Mutations in a nanobody directed at a Spirochaetota glutaredoxin family protein

The binder covers a surface of helices and adjoining loops on the target, a glutaredoxin family protein from a Spirochaetota bacterium. All structures and binding outcomes here are computed predictions, with no affinity measurements behind them.

Target: MIENITFTYRDGSHDAGNVTVYALSTCGHCKRALNFLDSNSVKYRFVYVDLLPSEEKNKLKDYLVQKSNMYVAFPFLVIDDNTFFTGFIEEEWRRMLKLEK

Starting nanobody: QVQLQESGGGLVQAGGSLRLSCAASGNIFRIYFMGWYRQAPGKEREFVAGIYWNGGADYADSVKGRFTISRDNAKNTVYLQMNSLKPEDTAVYYCAVDAPITDDPFDLEEYWGQGTQVTVSS

Structure prediction before any mutation:
């Protein structure tokens, strides 16, 4: 079980559910994804998984693979623990987050 | 370690075309993302186009309909076909590749090319 992961929370007027982004701190397209969420006022939380201790990182990997049964890479979007998307493709994120074009 | 070899830049007149290539070599388990960024003098580096291992592609609004990204997984190579070039496309274009150091997908490293100059004259 993943416990006590310290997420960074970003408030916003657009509530698309429990929006979580797993990212790498040195990754340009991860930064693009977070900037996209901020620009659209999306309420979300995120964590830089490369900054987590190895034990927490490994537990997180096991959790995401177990829950999603999908290939995990970054940025990795989770909505309400039942919608998962690998990578940042703006039009796909807009659709899943119910944002207007 | 992963090494990137960029090619295809140059000088072209407005309305012309160029095709950029970036080949990745080294200890590669899998390349998750390959993409292109650009930086004009005095500006921040900006995303141009990227393609993920499953073929999903994303483009900056300024290049949609004019640029096409593709990858050849057998050659670990990404291509950027740039058509209908405008002087505003003038920049140094950088290849970026996300690949794991190990077989652990959470151990991704991001590798950058040295850049190739694209100059579009009016």
């Amino acid at each position: 079980m993943i416990e006590n992961i310290t997420f960074t929370y970003r408030d916003g007027s657009h509530d698309a559910g429990n929006v979580t982004v797993y990212a790498l701190s040195t990754c340009g397209h991860c930064k693009r994804a977070l900037n996209f969420l901020d620009s659209n006022s999306v309420k979300y939380r995120f964590v830089y998984v490369d900054l987590l201790p190895s034990e927490e990182k490994n537990k997180l990997k096991d959790y995401l693979v177990q829950k999603s049964n999908m290939y995990v890479a970054f940025p990795f979007l989770v909505i309400d623990d039942n919608t998962f998307f690998t990578g940042f493709i703006e039009e796909e994120w807009r659709r899943m987050l119910k944002l207007e074009k | 370690q992963v090494q990137l070899q960029e090619s295809g830049g140059g000088l072209v007149q407005a309305g012309g075309s160029l095709r950029l290539s970036c080949a990745a070599s080294g200890n590669i388990f899998r390349i998750y993302f390959m993409g292109w960024y650009r930086q004009a003098p005095g500006k921040e580096r900006e995303f141009v186009a990227g393609i993920y291992w499953n073929g999903g592609a994303d483009y900056a609004d300024s290049v949609k309909g004019r640029f096409t990204i593709s990858r050849d997984n057998a050659k670990n190579t990404v291509y950027l076909q740039m058509n209908s070039l405008k002087p505003e496309d003038t920049a140094v274009y950088y290849c970026a590749v996300d690949a794991p150091i190990t077989d652990d997908p959470f151990d991704l490293e991001e590798y950058w090319g040295q850049g190739t100059q694209v100059t579009v004259s009016s």

Numbering is sequential along each chain and follows no antibody scheme. Mutated residues always belong to the binder, and the residues they contact belong to the target. Each mutant is made from, and compared with, the incumbent, the best design so far.

Mutant 1. Leucine 108 in CDR3, which packs against Leu24, changes to alanine. The predicted effect on binding is positive, and this becomes the incumbent. Ala108 only grazes Leu24, but binder Tyr52 gains packing and a hydrogen bond with His29, and binder Pro105 reaches Ala73. Removing bulk may let the loops settle closer.

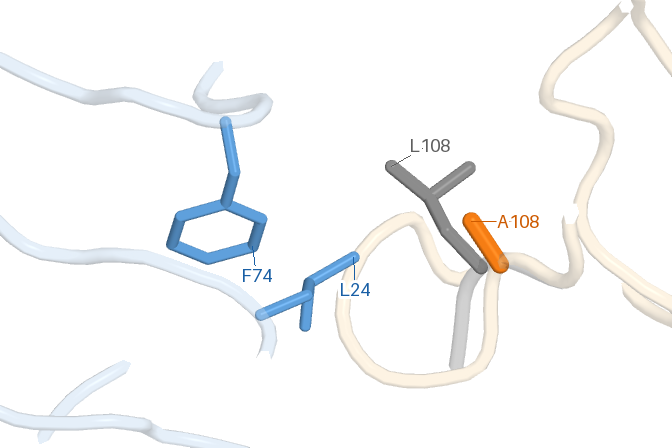
Leucine 108 to alanine near target Leu24 and Phe74, with the old side chain gray, the new one orange and target residues blue. In every panel, a dashed line is a polar contact in that particular model; the text follows the consensus of the predictions, so the two can differ.

Mutant 2. Aspartate 58 in CDR2 changes to threonine, and aspartate 98 in CDR3 to glutamine. Asp58 forms a salt bridge with Arg32, packs on Ile89 and hydrogen-bonds to the Glu90 backbone, while Asp98 hydrogen-bonds to His29. Together the mutations impair predicted binding. Gln98 keeps its hydrogen bond, but Thr58 makes only glancing contacts, so the lost salt bridge is a plausible cause.

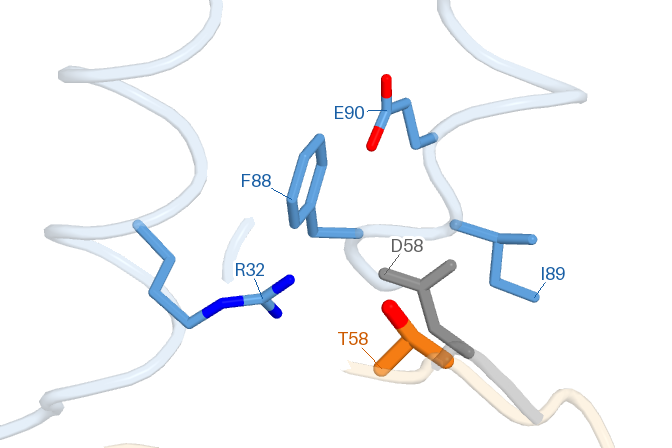
Aspartate 58 to threonine beside target Arg32, Phe88, Ile89 and Glu90.

Mutant 3. Alanine 57 in CDR2, which grazes Ile89, changes to serine, and proline 105 in CDR3, which packs on Ala73, to glycine. Predicted binding holds about steady, and the incumbent stays. Both new residues touch the target only lightly, and gains and losses elsewhere appear to cancel.

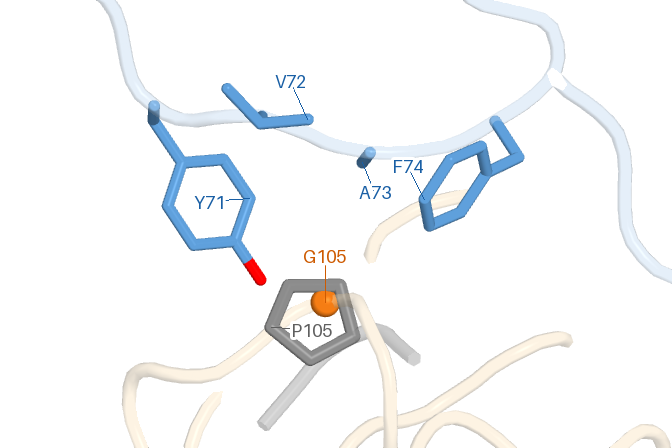
Proline 105 to glycine beside target Tyr71, Val72, Ala73 and Phe74.

Mutant 4. The mutations are tyrosine 52 to leucine in CDR2, and aspartate 103 to glutamate and aspartate 107 to tryptophan in CDR3. Tyr52 covers His29 and Gly87 to Ile89, hydrogen-bonding to His29 and the Phe88 backbone. Asp103 grazes Lys61, and Asp107 pairs with Lys57. The mutant is predicted to bind more loosely. Leu52 loses both hydrogen bonds, Glu103 has no lasting contact, and Trp107 trades the salt bridge for packing on Asp50 and Lys57. Added bulk seems a poor substitute for these polar links.

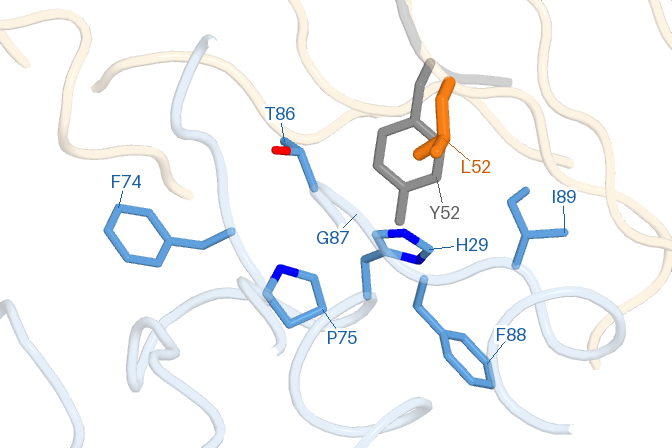
Tyrosine 52 to leucine near target His29, Gly87, Phe88 and Ile89.

Mutant 5. In CDR1, arginine 30, which packs on Tyr71, changes to methionine, and phenylalanine 33, which packs on His29, to tyrosine. What follows for predicted binding is enhancement, and both are carried forward. Met30 only brushes Tyr71, Tyr33 keeps a ring against His29, and binder Tyr32 gains contact with Thr86. These small shifts do not clearly explain the gain.

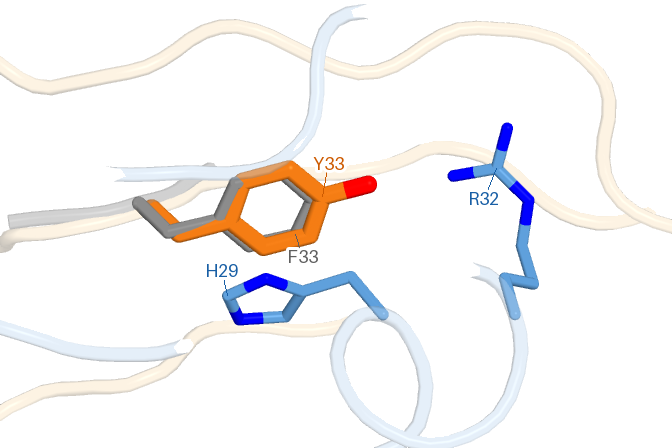
Phenylalanine 33 to tyrosine beside target His29 and Arg32.

Mutant 6. Glycine 56 in CDR2, which grazes Ile89, changes to isoleucine. Phenylalanine 106 in CDR3, lodged among Val49, Lys57, Lys61 and Phe74, changes to tyrosine. The pair greatly weakens predicted affinity. Ile56 packs on Ile89 and Tyr106 keeps the same partners, so the contacts offer no explanation. A hydroxyl in a largely nonpolar pocket, or strain from replacing glycine, could be responsible.

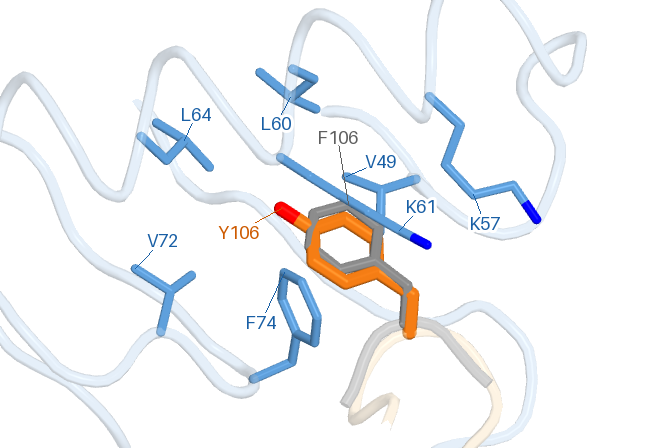
Phenylalanine 106 to tyrosine among target Val49, Lys57, Lys61 and Phe74.

Mutant 7. Tyrosine 52, with its hydrogen bonds to His29 and Phe88, changes to tryptophan, and proline 105, here against Tyr71 and Ala73, to isoleucine. The predicted effect on binding is strongly negative. Trp52 keeps the Phe88 bond and reaches Ala73 but loses the His29 bond, and Ile105 moves to Lys61 and Val72. Binder Tyr32 loses Phe74 and Thr86, which suggests crowding by the larger side chains.

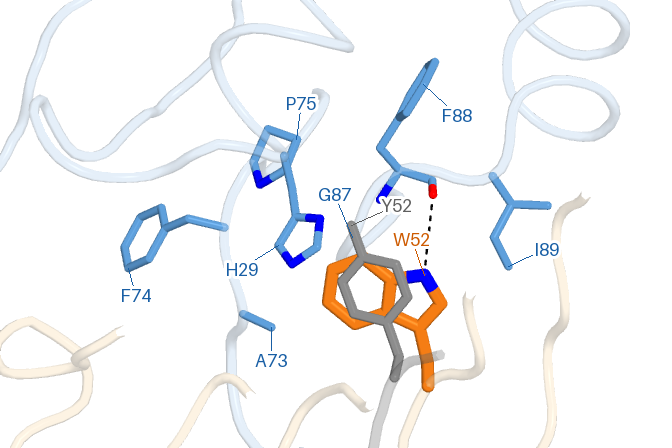
Tyrosine 52 to tryptophan near target His29, Ala73 and Phe88.

Mutant 8. The mutations are tyrosine 32 to glutamine in CDR1, tryptophan 53 to isoleucine in CDR2, and aspartate 98 to glutamate. Tyr32 touches His29, Tyr71, Ala73, Phe74 and Thr86, Trp53 packs on Tyr71 and Thr86, and Asp98 hydrogen-bonds to His29. The set improves predicted binding and gives a new incumbent. Gln32 packs on just Ala73 and Phe74, Ile53 on Tyr71, and Glu98 on Cys27 and His29, while binder Phe106 gains Leu64. Slimmer residues at 32 and 53 may allow better seating, though this mutant cannot apportion credit.

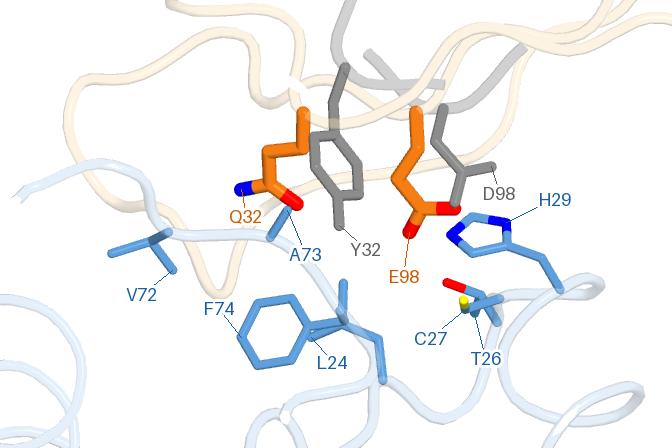
Tyrosine 32 to glutamine and aspartate 98 to glutamate near target Cys27, His29, Ala73 and Phe74.

Mutant 9. Tyrosine 33 changes to arginine, tyrosine 52 to phenylalanine, and glutamate 110 in CDR3 to serine. Both tyrosines pack on His29, and Tyr52 and Glu110 hydrogen-bond to the backbones of Phe88 and Gly28, respectively. Predicted binding declines sharply. Arg33 and Phe52 still meet His29, and Ser110 merely brushes Thr26. Both backbone hydrogen bonds are gone, a likely cost.

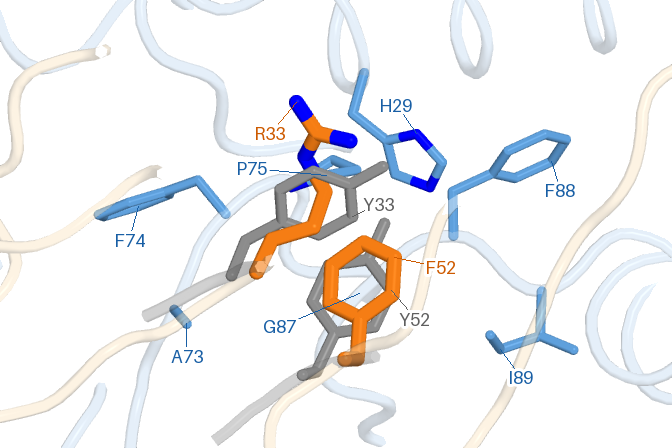
Tyrosine 52 to phenylalanine and tyrosine 33 to arginine near target His29 and Phe88.

Mutant 10. Tyrosine 33, on His29, changes to isoleucine, isoleucine 53, on Tyr71, to glycine, and aspartate 104 in CDR3, salt-bridged to Lys61, to lysine. The mutant is expected to bind far more loosely. No reliable bound arrangement emerges, so its contacts are unknown. Repulsion between the new lysine and target Lys61 is one possibility, and lost packing is another.

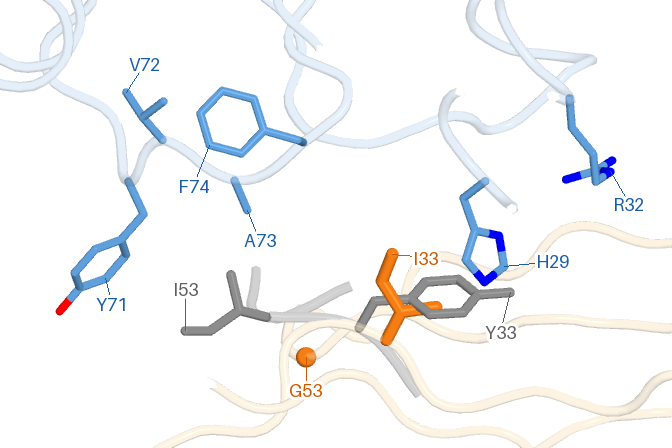
Tyrosine 33 to isoleucine and isoleucine 53 to glycine near target His29 and Tyr71.

Mutant 11. Glutamine 32, which packs on Ala73 and Phe74, changes to valine. The predicted result is severe impairment of binding. Val32 scarcely touches Ala73 and misses Phe74, so this short, branched side chain probably lacks the reach.

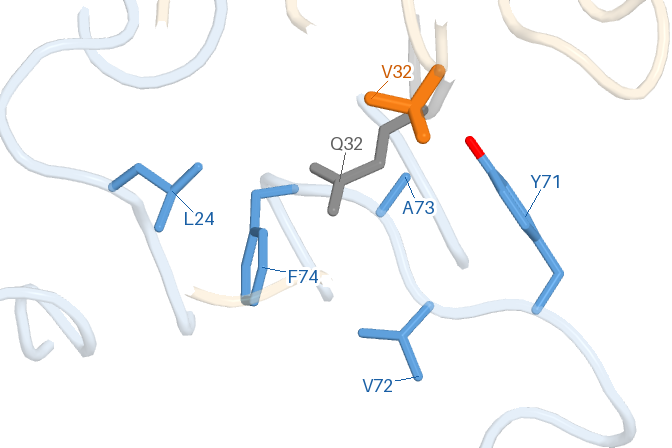
Glutamine 32 to valine beside target Ala73 and Phe74.

Mutant 12. Isoleucine 53, which packs on Tyr71, changes to phenylalanine. This weakens predicted affinity. Phe53 keeps Tyr71 and adds Ala73, but binder Gln32 loses Phe74. The ring may intrude on the space that the glutamine uses.

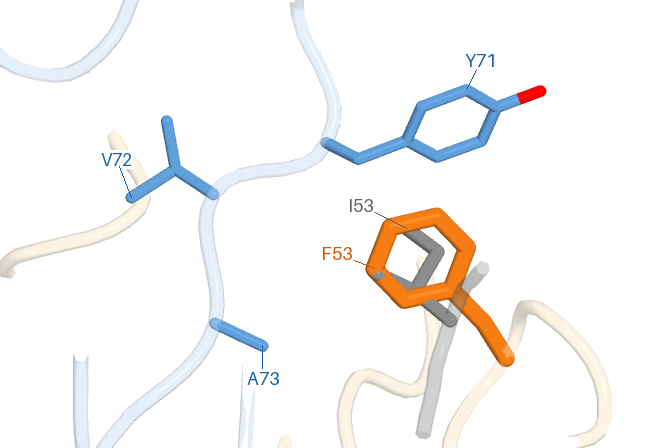
Isoleucine 53 to phenylalanine beside target Tyr71, Val72 and Ala73.

Mutant 13. Glutamine 32, on Ala73 and Phe74, reverts to tyrosine. The predicted effect on binding is strongly negative. Tyr32 reaches only Ala73, while binder Ile53 loses Tyr71 and binder Asp104 loses its packing on Lys61. Taken with the valine result, this suggests that the incumbent needs a long but slender residue here.

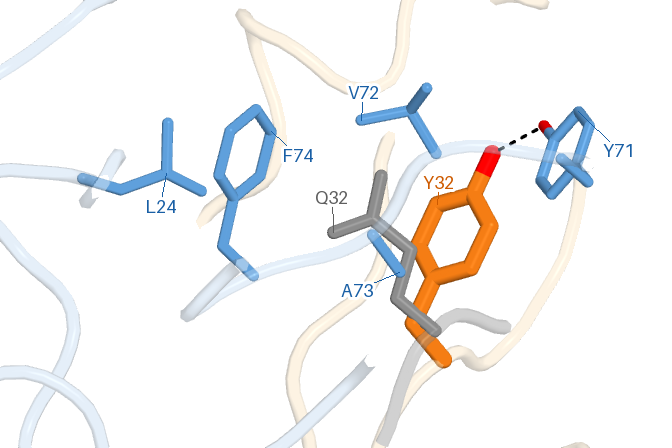
Glutamine 32 to tyrosine near target Tyr71, Ala73 and Phe74.

Mutant 14. Tyrosine 52, which packs on His29, Gly87 and Phe88 and hydrogen-bonds to the Phe88 backbone, changes to phenylalanine. This greatly impairs predicted binding. Phe52 keeps the packing and adds Ile89, but the hydrogen bond disappears and binder Gln32, Pro105 and Phe106 each lose a contact. The hydroxyl appears to anchor the interface, and its removal could suffice to explain mutant 9.

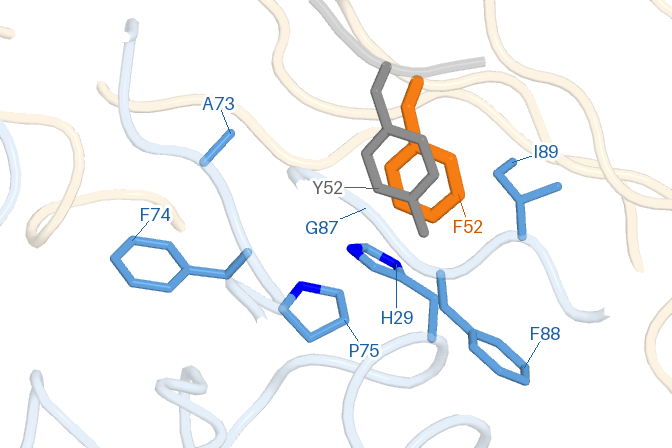
Tyrosine 52 to phenylalanine near target His29, Gly87, Phe88 and Ile89.

Mutant 15. Glycine 56, near Ile89, changes to serine, aspartate 104, paired with Lys61, to asparagine, and proline 105, now on Val72, to phenylalanine. Predicted binding declines. Ser56 packs on Ile89 and Phe105 spreads over Lys61, Val65, Val72 and Phe74, but Asn104 offers Lys61 only a neutral hydrogen bond. The extra packing may not repay the lost charge pair.

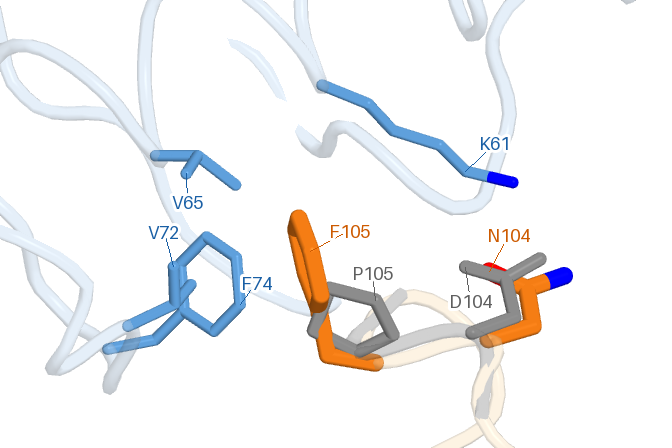
Proline 105 to phenylalanine and aspartate 104 to asparagine near target Lys61, Val65, Val72 and Phe74.

Mutant 16. Tyrosine 33, on His29, reverts to phenylalanine, phenylalanine 106 changes to isoleucine, and glutamate 110 changes to arginine. Phe106 fills the pocket of Val49, Lys57, Leu60, Lys61, Leu64 and Phe74, and Glu110 bonds to the Gly28 backbone. The mutant is predicted to bind far more loosely. Phe33 keeps His29, but Ile106 loses Leu60, Leu64 and Phe74 while gaining Asp50, and Arg110 loses the hydrogen bond. An underfilled pocket and the missing bond may both contribute.

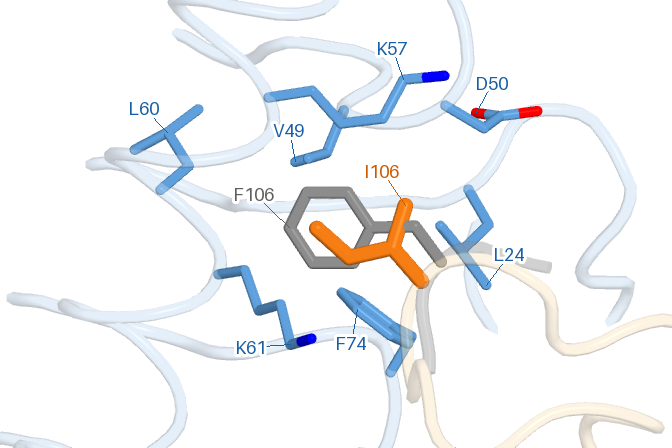
Phenylalanine 106 to isoleucine near target Val49, Lys57, Leu60, Lys61 and Phe74.

Mutant 17. Glutamine 32, on Ala73 and Phe74, reverts to tyrosine, and glutamate 98, on Cys27 and His29, to aspartate. What follows for predicted binding is severe impairment. Tyr32 again misses Phe74, and Asp98 regains the His29 hydrogen bond but loses Cys27. Tyr32 alone causes a large loss, so the effect of Asp98 remains unresolved.

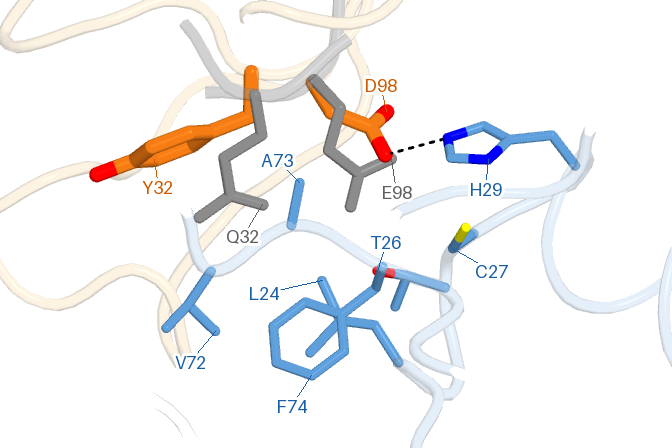
Glutamate 98 to aspartate and glutamine 32 to tyrosine near target Cys27, His29, Ala73 and Phe74.

The best design overall is mutant 8, which carries Met30, Gln32, Tyr33, Ile53, Glu98 and Ala108. Its interface is modelled with confidence, and it is predicted to bind far better than the starting nanobody.

Final nanobody: QVQLQESGGGLVQAGGSLRLSCAASGNIFMIQYMGWYRQAPGKEREFVAGIYINGGADYADSVKGRFTISRDNAKNTVYLQMNSLKPEDTAVYYCAVEAPITDDPFDAEEYWGQGTQVTVSS

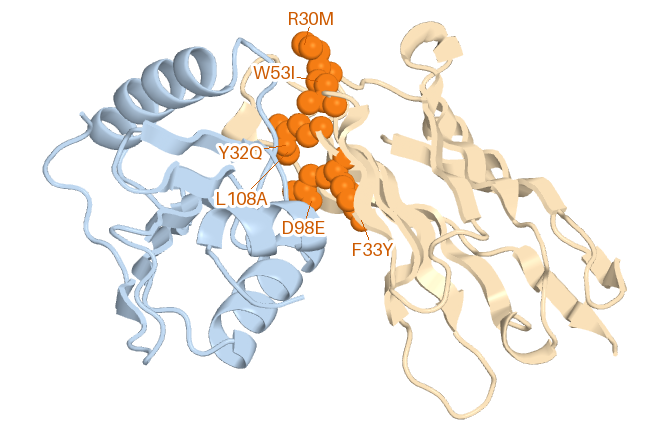
The final complex, with the target pale blue, the binder pale orange and side chains that differ from the start as orange spheres.

The predictions most clearly favor three binder residues, each tested by single mutations. These are tyrosine at 52, bonded to the target's Phe88 backbone, a slender glutamine at 32 against target Ala73 and Phe74, and isoleucine rather than phenylalanine at 53 against target Tyr71. A small residue at 108 is also preferred to leucine.

Less directly, the combined mutations favor phenylalanine at 106 in the pocket around target Leu60 and Phe74, and an aromatic ring at 33 against target His29. They also support acidic residues at 58, 104 and 110, facing target Arg32, Lys61 and the Gly28 backbone. Framework Phe47 and Lys64 contact target Arg32 and Glu91 but remain untested. The predictions argue against removing the hydroxyl at 52, neutralizing or reversing those acidic charges, and adding bulk merely to gain contacts.